Interviewer: The target is a SnoaL-like protein, with this sequence: MSTARTVTLEELTRALRDAWDADTCAPEDRPAWSPQNPARGQCITTVLVVHDFLGGELVRGEVHVGGQQVDYHWWNRLADGTEIDLTREQFGADELVTGRQMVERPTGPHRVEREYERLSTRVLDRLDAADDPKTR

The starting minibinder is: MLTLRYRLPGVPAAIFVDESGSVVVVIDPDAPNYEHLVEFFRRYYEERGRRHEVIAADELTDPDRYPPEVAAAIREYLREWRRARRRRQ

Backbone model:
């Protein structure tokens, strides 16, 4: 007997958190990545994977330190209007996220493509293994 | 028996697995990363030796060629996909 089910946000979140590593973050953030802050540098690759599974829109804000913009931050807005920011925890108390802009998903090659594909593969491996009765 | 699928409004791809482990990936042809998703899923399952098919939602005209449980799930997805597509246009 087959049962149909959908991947939940909770399942996807767990798979993403378990998959984050130095080689799934943006290349420029790789030197700063550590096991103590596994979300560091993961926002771009993570929003692309969330978008693949849950759809919706990409959202971008600014990261400020001491009143100066030092970076951008990305998260997701689902079709029901819920905003999901799995990597907000990467930021320390001195890193303030401000602003909010809907952004189109790139359709061609981009600078995090390898990292995104690694993250996608690891997430899919975890989701596939969780559903295989032989590996439970 | 377990069939894994993704069924939320606006989902760019849906994955269906039958009892034998064969996979059907149905992809929204309007997805902005459509060609990347096609290539990614084909490569993913090829590298793992899994029997699979990757097909655009608008090209899947005969769901009955699949096992009954998978065909039923695909028909539900296509119904939701067509509804969502009409709202976008």
């Amino acid at each position: 007997m087959s049962t149909a089910r959908t991947v939940t946000l909770e399942e996807l979140t767990r798979a993403l958190r378990d998959a984050w590593d130095a080689d799934t973050c943006a290349p420029e953030d790789r030197p700063a990545w550590s096991p103590q802050n596994p979300a560091r540098g993961q926002c771009i690759t993570t929003v692309l994977v969330v978008h693949d599974f849950l759809g919706g829109e990409l959202v971008r804000g600014e990261v400020h330190v001491g009143g100066q913009q030092v970076d951008y931050h990305w998260w997701n807005r689902l079709a029901d209007g819920t905003e999901i920011d799995l990597t907000r925890e990467q930021f320390g108390a001195d890193e303030l996220v401000t602003g909010r802009q809907m952004v189109e998903r790139p359709t061609g090659p981009h600078r995090v493509e390898r990292e995104y594909e690694r993250l996608s593969t690891r997430v899919l491996d975890r989701l596939d293994a969780a559903d295989d009765p032989k590996t439970r | 028996m377990l069939t894994l699928r993704y069924r939320l409004p606006g989902v760019p791809a849906a994955i269906f697995v039958d009892e034998s482990g064969s996979v059907v990936v149905v992809i929204d042809p309007d997805a902005p990363n459509y060609e990347h998703l096609v290539e990614f899923f084909r490569r993913y399952y090829e590298e793992r030796g899994r029997r699979h098919e990757v097909i655009a939602a608008d090209e899947l005209t005969d769901p009955d060629r699949y096992p009954p449980e998978v065909a039923a799930a695909i028909r539900e997805y296509l119904r939701e996909w067509r509804r969502a597509r009409r709202r976008r246009q």

Designer: All structures and effects on binding here are a model's presumably reasonable guesses, not measurements.

Interviewer: The first variant combines G10Y, E19M and Y44N. What do the original residues touch?

Designer: Binder Gly10 grazes target Gly55, and Glu19 grazes target Met1 and Ser2. Binder Tyr44 lies against the target's Thr121 and Leu124 and hydrogen-bonds to its Asp125. The variant comes out far behind in the prediction, with no reliable placement on the target. Asparagine probably cannot match tyrosine's reach and surface, though any of the mutations could be responsible.

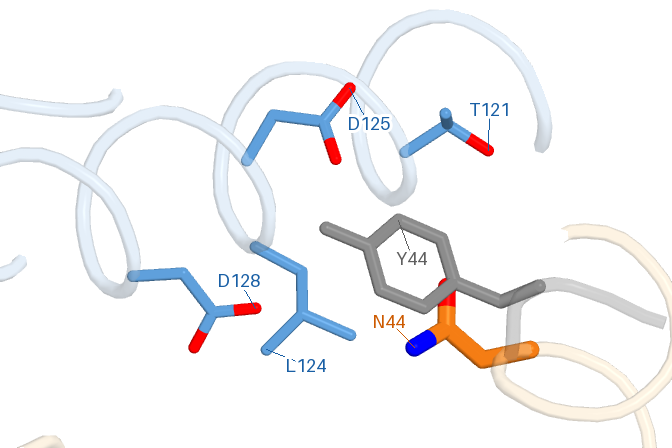
Y44N near target Thr121, Leu124 and Asp125, with the old side chain gray, the new one orange and target residues blue. Only one of the repeated predictions is pictured each time, with dashes for its possible hydrogen bonds; the description keeps to bonds found in a majority of the models.

Interviewer: What about R7H, E19D and F40Y?

Designer: Binder Arg7 rests on target Thr6, Glu19 brushes the target's N-terminus, and helical Phe40 meets target Ser120. The calculation strongly disfavors this variant, and again finds no dependable binding arrangement. An added hydroxyl at position 40 may be hard to bury, but its effect is not isolated.

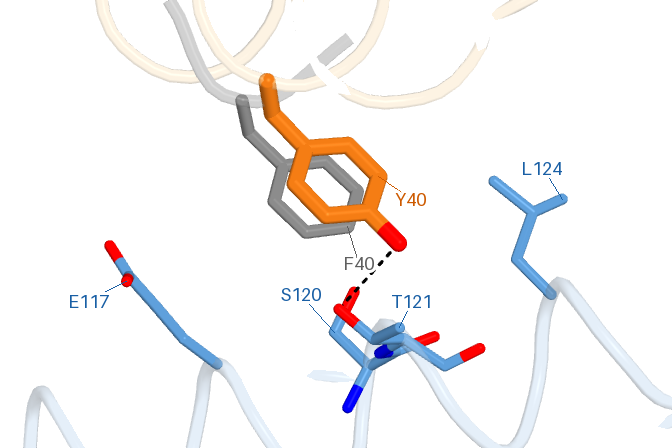
F40Y beside target Glu117, Ser120, Thr121 and Leu124.

Interviewer: And R5W, R50H and E69S?

Designer: Binder Arg5 contacts target Ala4, Arg50 forms a salt bridge with target Asp128, and Glu69 skims target Ser2. This is expected to be a much weaker binder, and its position is uncertain. Histidine is shorter than arginine and mostly neutral, so a lost salt bridge is one possible cause.

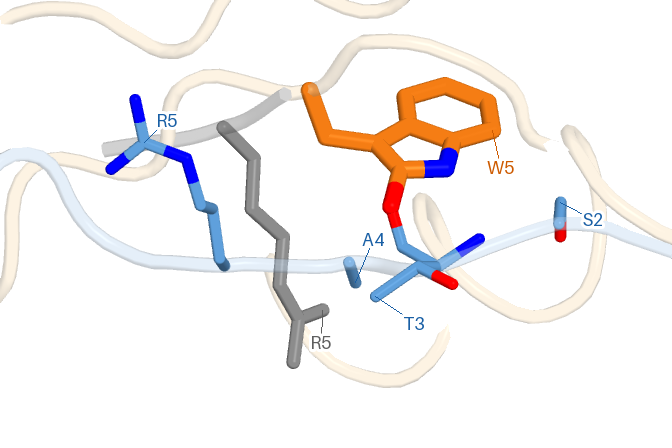
R5W beside target Ser2, Thr3, Ala4 and Arg5.

Interviewer: What does A13V do alone?

Designer: Ala13, in the binder's second strand, only just reaches target Asp52. The variant comes out far ahead in the prediction and becomes the parent sequence. Valine itself only brushes target Asp52 and Phe53, but binder Leu8 now meets target Leu78 and Asp80, and Pro12 meets target Leu54. Branched valine suits strands, so it may steady this stretch and position its neighbors.

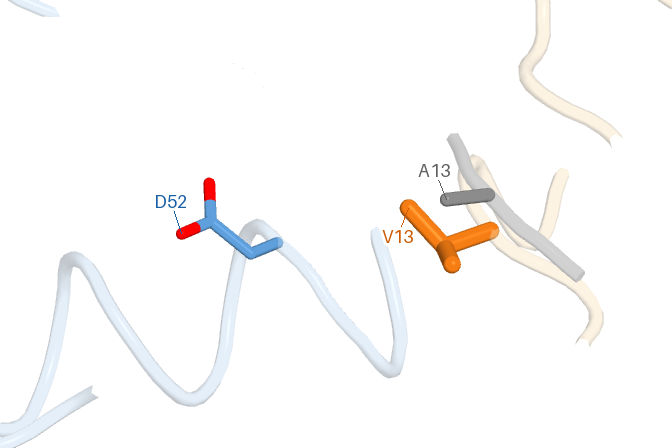
A13V beside target Asp52.

Interviewer: How do L2F, E19Q and E69V fare?

Designer: In this parent, binder Leu2 sits against target Val7, Leu127 and Asp128. Glu19 touches target Met1 and hydrogen-bonds to the backbone of target Ser2, which Glu69 also contacts. The prediction is essentially unchanged, so the parent stays. Phe2 moves to target Ala130 and Asp131, Gln19 keeps similar contacts, and Val69 hardly reaches the target. These positions may be tolerant, or the effects may cancel.

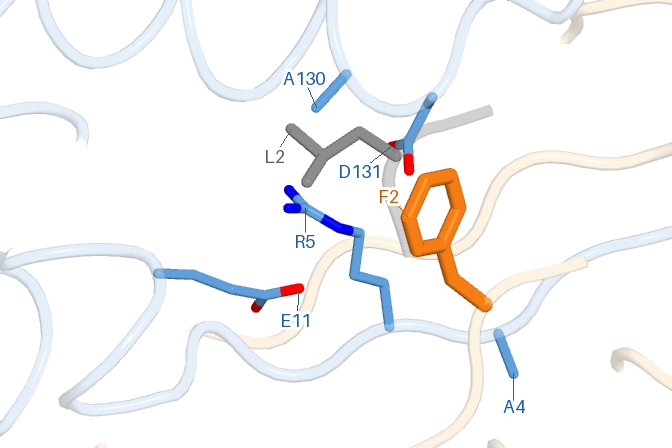
L2F near target Ala130 and Asp131, with the old binder laid onto the new pose.

Interviewer: Take L8N, P12H and H36M.

Designer: Binder Leu8 touches target Leu78 and Asp80, and Pro12 covers target Phe53, Leu54 and Gly55. His36 nestles against target Tyr116 and Glu117, hydrogen-bonding to the tyrosine. The calculation disfavors the variant. Asn8 bonds to the backbone of target Leu54, but His12 retains only target Gly55 and Met36 only target Tyr116, without the hydrogen bond. Thinner packing plausibly outweighs the new bond.

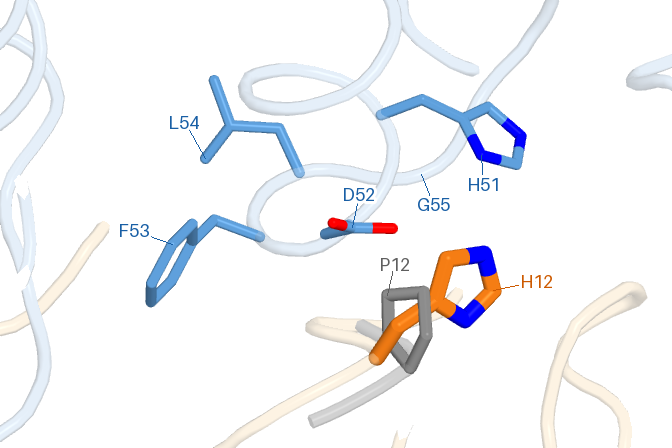
P12H beside the target stretch from His51 to Gly55.

Interviewer: What happens with T3R, R5Y and R51P?

Designer: Binder Thr3 lightly touches target Arg5, Thr6 and Val7, binder Arg5 leans on target Thr6, and Arg51 has no lasting contact. This variant is expected to be a stronger binder, and all three mutations enter the parent sequence. Arg3 makes a backbone hydrogen bond with target Val7, Tyr5 grazes target Thr6 and Val7, and Pro51 stays clear. Better strand pairing may contribute, but no single mutation can take the credit.

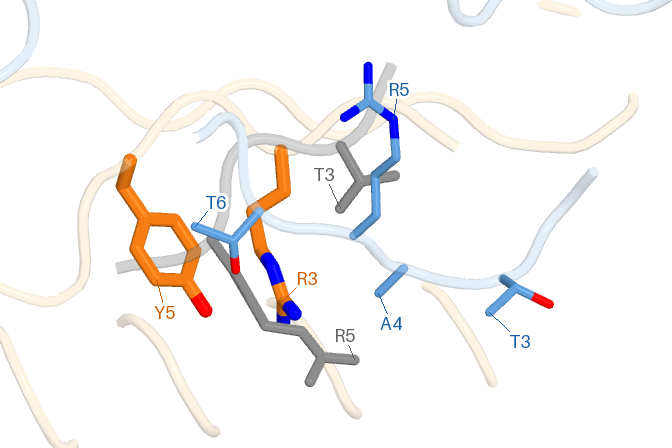
T3R and R5Y beside target Thr3, Ala4, Arg5 and Thr6.

Interviewer: And Y6F by itself?

Designer: Binder Tyr6 lies on target Leu9 and Leu54. The variant comes out level in the prediction and is not kept. Phe6 only skims target Thr6 and Val7. Binder Leu2 and Leu4 gain backbone bonds to the target's N-terminal strand, while Met1, Pro12 and Pro32 lose contacts. The hydroxyl appears dispensable.

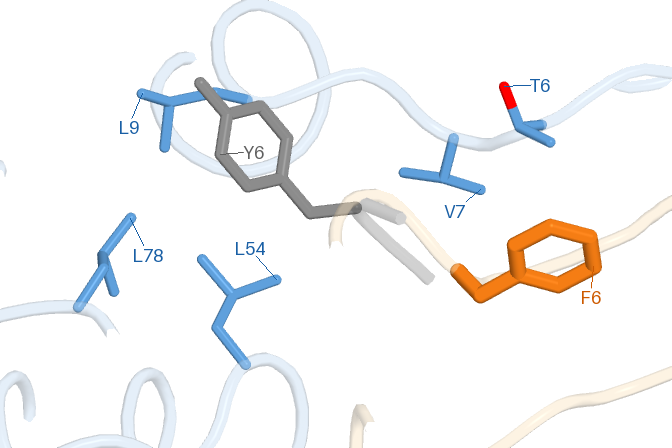
Y6F among target Thr6, Val7, Leu9, Leu54 and Leu78.

Interviewer: Suppose Y6F comes with L8A and I55V.

Designer: Binder Tyr6 again starts on target Leu9 and Leu54, Leu8 on target Leu78 and Asp80, and Ile55 has no steady partner. The calculation favors this combination, making it the parent sequence. Phe6 grazes target Phe53, and neither Ala8 nor Val55 holds a contact. However, binder Met1 and Leu2 engage target Arg5, and Leu4 meets target Ala4. Since Y6F alone is neutral, the smaller side chains probably matter, perhaps by letting the first strand settle.

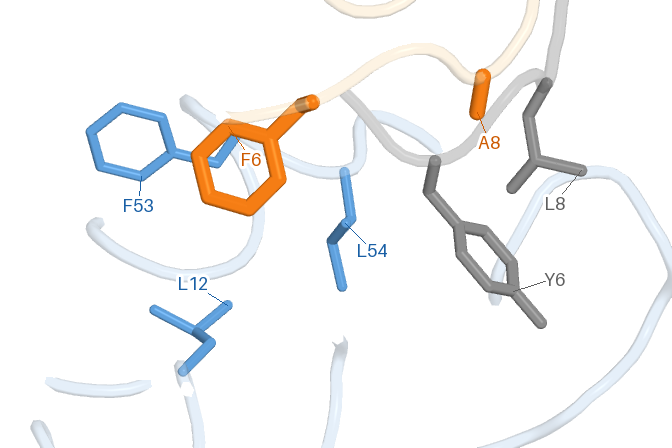
Y6F and L8A near target Leu12, Phe53 and Leu54, with the old binder laid onto the new pose.

Interviewer: What about L37F?

Designer: Leu37, in the binder's first helix, presses against target Asp52. The variant falls far behind in the prediction. Phe37 still touches that aspartate, but binder Met1, Leu4 and Pro12 all lose contacts. The larger ring may nudge the whole binder out of position.

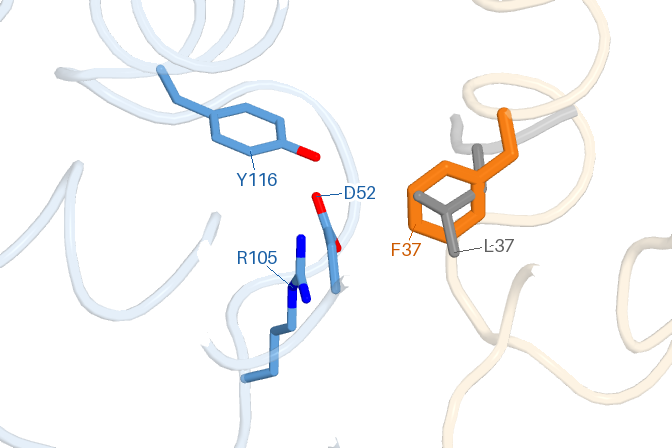
L37F near target Asp52, Arg105 and Tyr116.

Interviewer: And M1W?

Designer: Binder Met1 rests on target Ala4 and Arg5. A weaker binder is expected. Trp1 shifts to target Ser2, and Glu19 gains a bond to that serine's backbone, but binder Leu4 loses its backbone bond to target Val7, and Arg3 no longer lies against target Asp131. The bulky ring seems to disturb strand pairing.

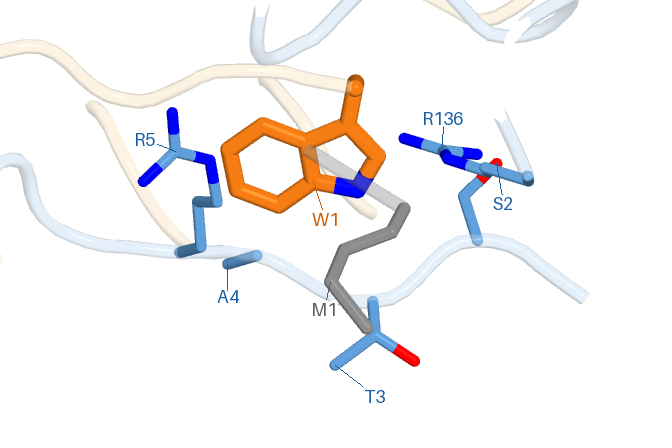
M1W near target Ser2, Thr3, Ala4 and Arg5.

Interviewer: Consider R7K, L37F and F41R.

Designer: Binder Arg7 brushes target Thr6, Leu37 contacts target Asp52, and Phe41 sits on target Phe53 and Leu124. The variant is heavily disfavored by the calculation. Lys7 reaches target Leu54, Phe37 moves to target Arg105, and Arg41 forms a salt bridge with target Asp52, whose backbone bond to binder Val13 disappears. Putting a charge on a hydrophobic patch looks costly, but L37F alone could explain the result.

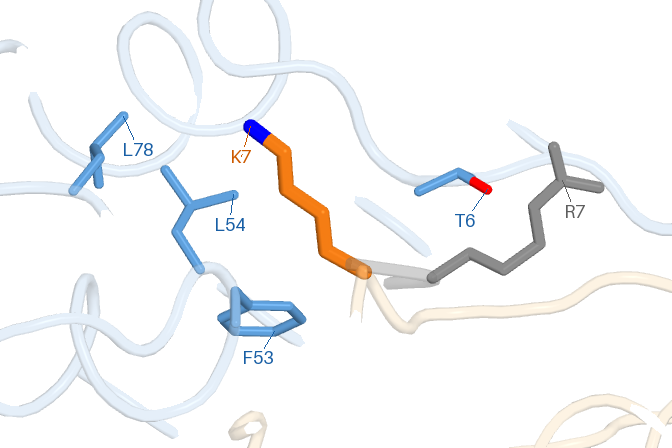
R7K near target Thr6, Phe53, Leu54 and Leu78.

Interviewer: What does R3E do?

Designer: In this parent, binder Arg3 lies along target Val7 and forms salt bridges with target Asp128 and Asp131. The prediction puts the variant far behind. Glu3 touches only target Ala4, and binder Leu2 loses its backbone bond to target Arg5. The aspartates probably repel glutamate, loosening the adjoining strand too.

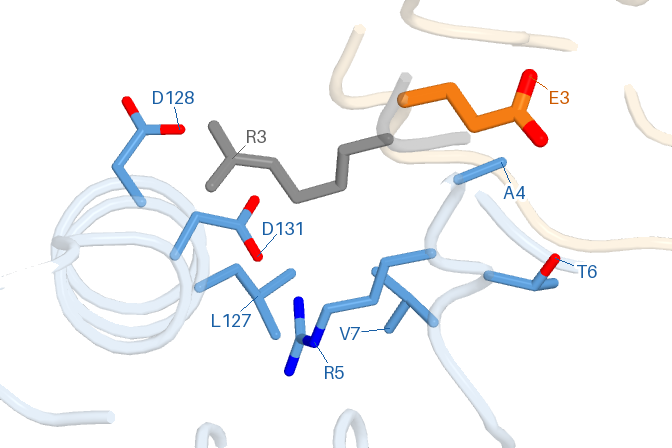
R3E near target Ala4, Val7, Asp128 and Asp131.

Interviewer: How about Y5M, P32N and Y44R?

Designer: Binder Tyr5 now covers target Val7, Leu124 and Leu127 and hydrogen-bonds to target Asp128. Pro32 touches target Arg105, while Tyr44 lies on target Thr121 and Leu124 and bonds to target Asp125. This is expected to be a much weaker binder, with no trustworthy placement. Each tyrosine offers both a flat ring and a hydroxyl, which the replacements lack, although the mutations' separate effects are unknown.

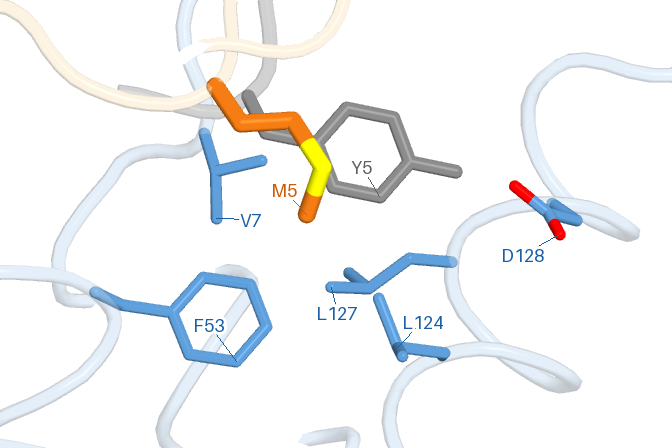
Y5M among target Val7, Leu124, Leu127 and Asp128.

Interviewer: And V11I, F40M and E69F?

Designer: Binder Val11 contacts target Phe53 and Leu54, Phe40 spans target Glu117, Ser120 and Leu124, and Glu69 has no persistent contact. The calculation disfavors this variant by a wide margin. Ile11 keeps only target Leu54, Met40 turns to target Asp52, and Phe69 finds target Ser2. Losing the ring against the target helix is a plausible cause, though not an isolated one.

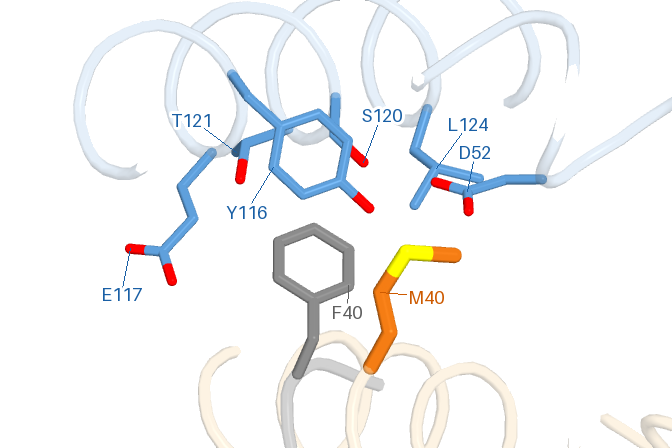
F40M near target Asp52, Glu117, Ser120 and Leu124.

Interviewer: What happens with L2R?

Designer: Binder Leu2 rests on target Ala4 and makes backbone bonds with target Thr3 and Arg5. The variant comes out behind in the prediction. Arg2 forms salt bridges with target Glu11 and Asp131, but sits near the like-charged target Arg5, and binder Arg3 loses its own bridge to Asp131. The new arginine apparently competes with its neighbor.

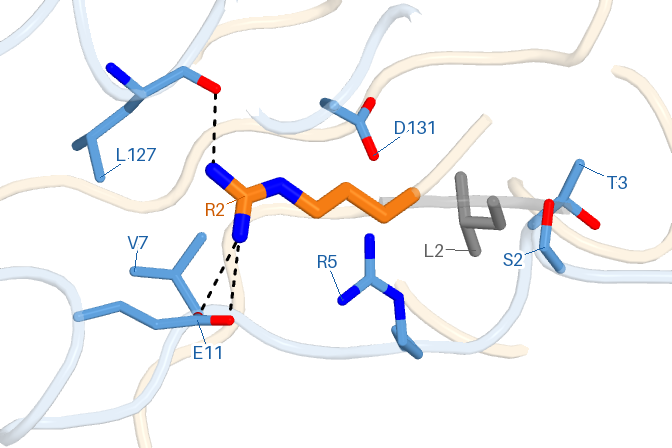
L2R near target Arg5, Val7, Glu11 and Asp131, with the old binder laid onto the new pose.

Interviewer: And F6Y, P12V and R50N?

Designer: Binder Phe6 grazes target Phe53, Pro12 fits against target His51, Asp52 and Gly55, and Arg50 pairs with target Asp128. The variant is strongly disfavored by the calculation. Tyr6 skims target Thr6, Val12 touches the target only lightly, Asn50 holds no contact, and the first strand loses some pairing. Tyrosine and phenylalanine come out level earlier at position 6, so the other mutations are likelier causes.

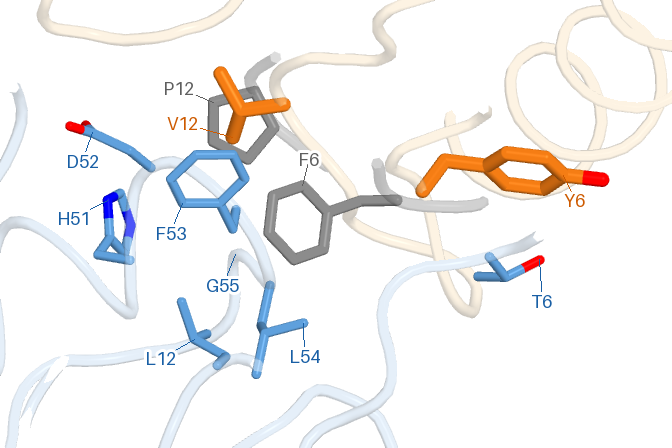
P12V and F6Y near target Thr6 and the stretch from His51 to Gly55.

Interviewer: Which design is best overall?

Designer: The one carrying T3R, R5Y, Y6F, L8A, A13V, R51P and I55V. It comes out far ahead of the start in the prediction, with a confidently modelled interface.

Its sequence is: MLRLYFRAPGVPVAIFVDESGSVVVVIDPDAPNYEHLVEFFRRYYEERGRPHEVVAADELTDPDRYPPEVAAAIREYLREWRRARRRRQ

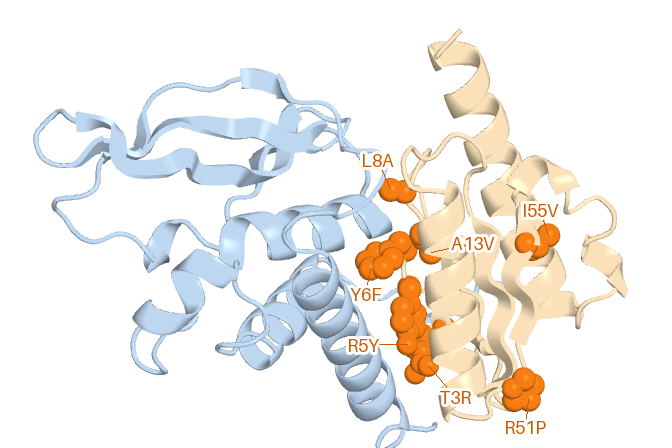
The final complex, with the target pale blue, the binder pale orange and the changed side chains as orange spheres.

Interviewer: So what does this target want from a binder?

Designer: The predictions favor backbone pairing between binder Leu2 and Leu4 and the target's N-terminal strand, with arginine at position 3 facing target Asp128 and Asp131. Around target residues 51 to 55, they favor compact Val11, Pro12, Val13 and Leu37. Along the target helix from Tyr116 to Asp128, the preferred design places binder Tyr5, His36, Phe40, Phe41 and Tyr44, while Arg43, Arg48 and Arg50 pair with target Glu117, Asp125 and Asp128, respectively. The evidence for these rings and for Arg50 comes from combined mutations, and Arg43 and Arg48 are never varied.

The clearest things to avoid are a negative charge at position 3, a competing arginine at 2, and bulky rings at 1 or 37. In these predictions, a new contact does not pay when it displaces strand pairing or hydrophobic packing.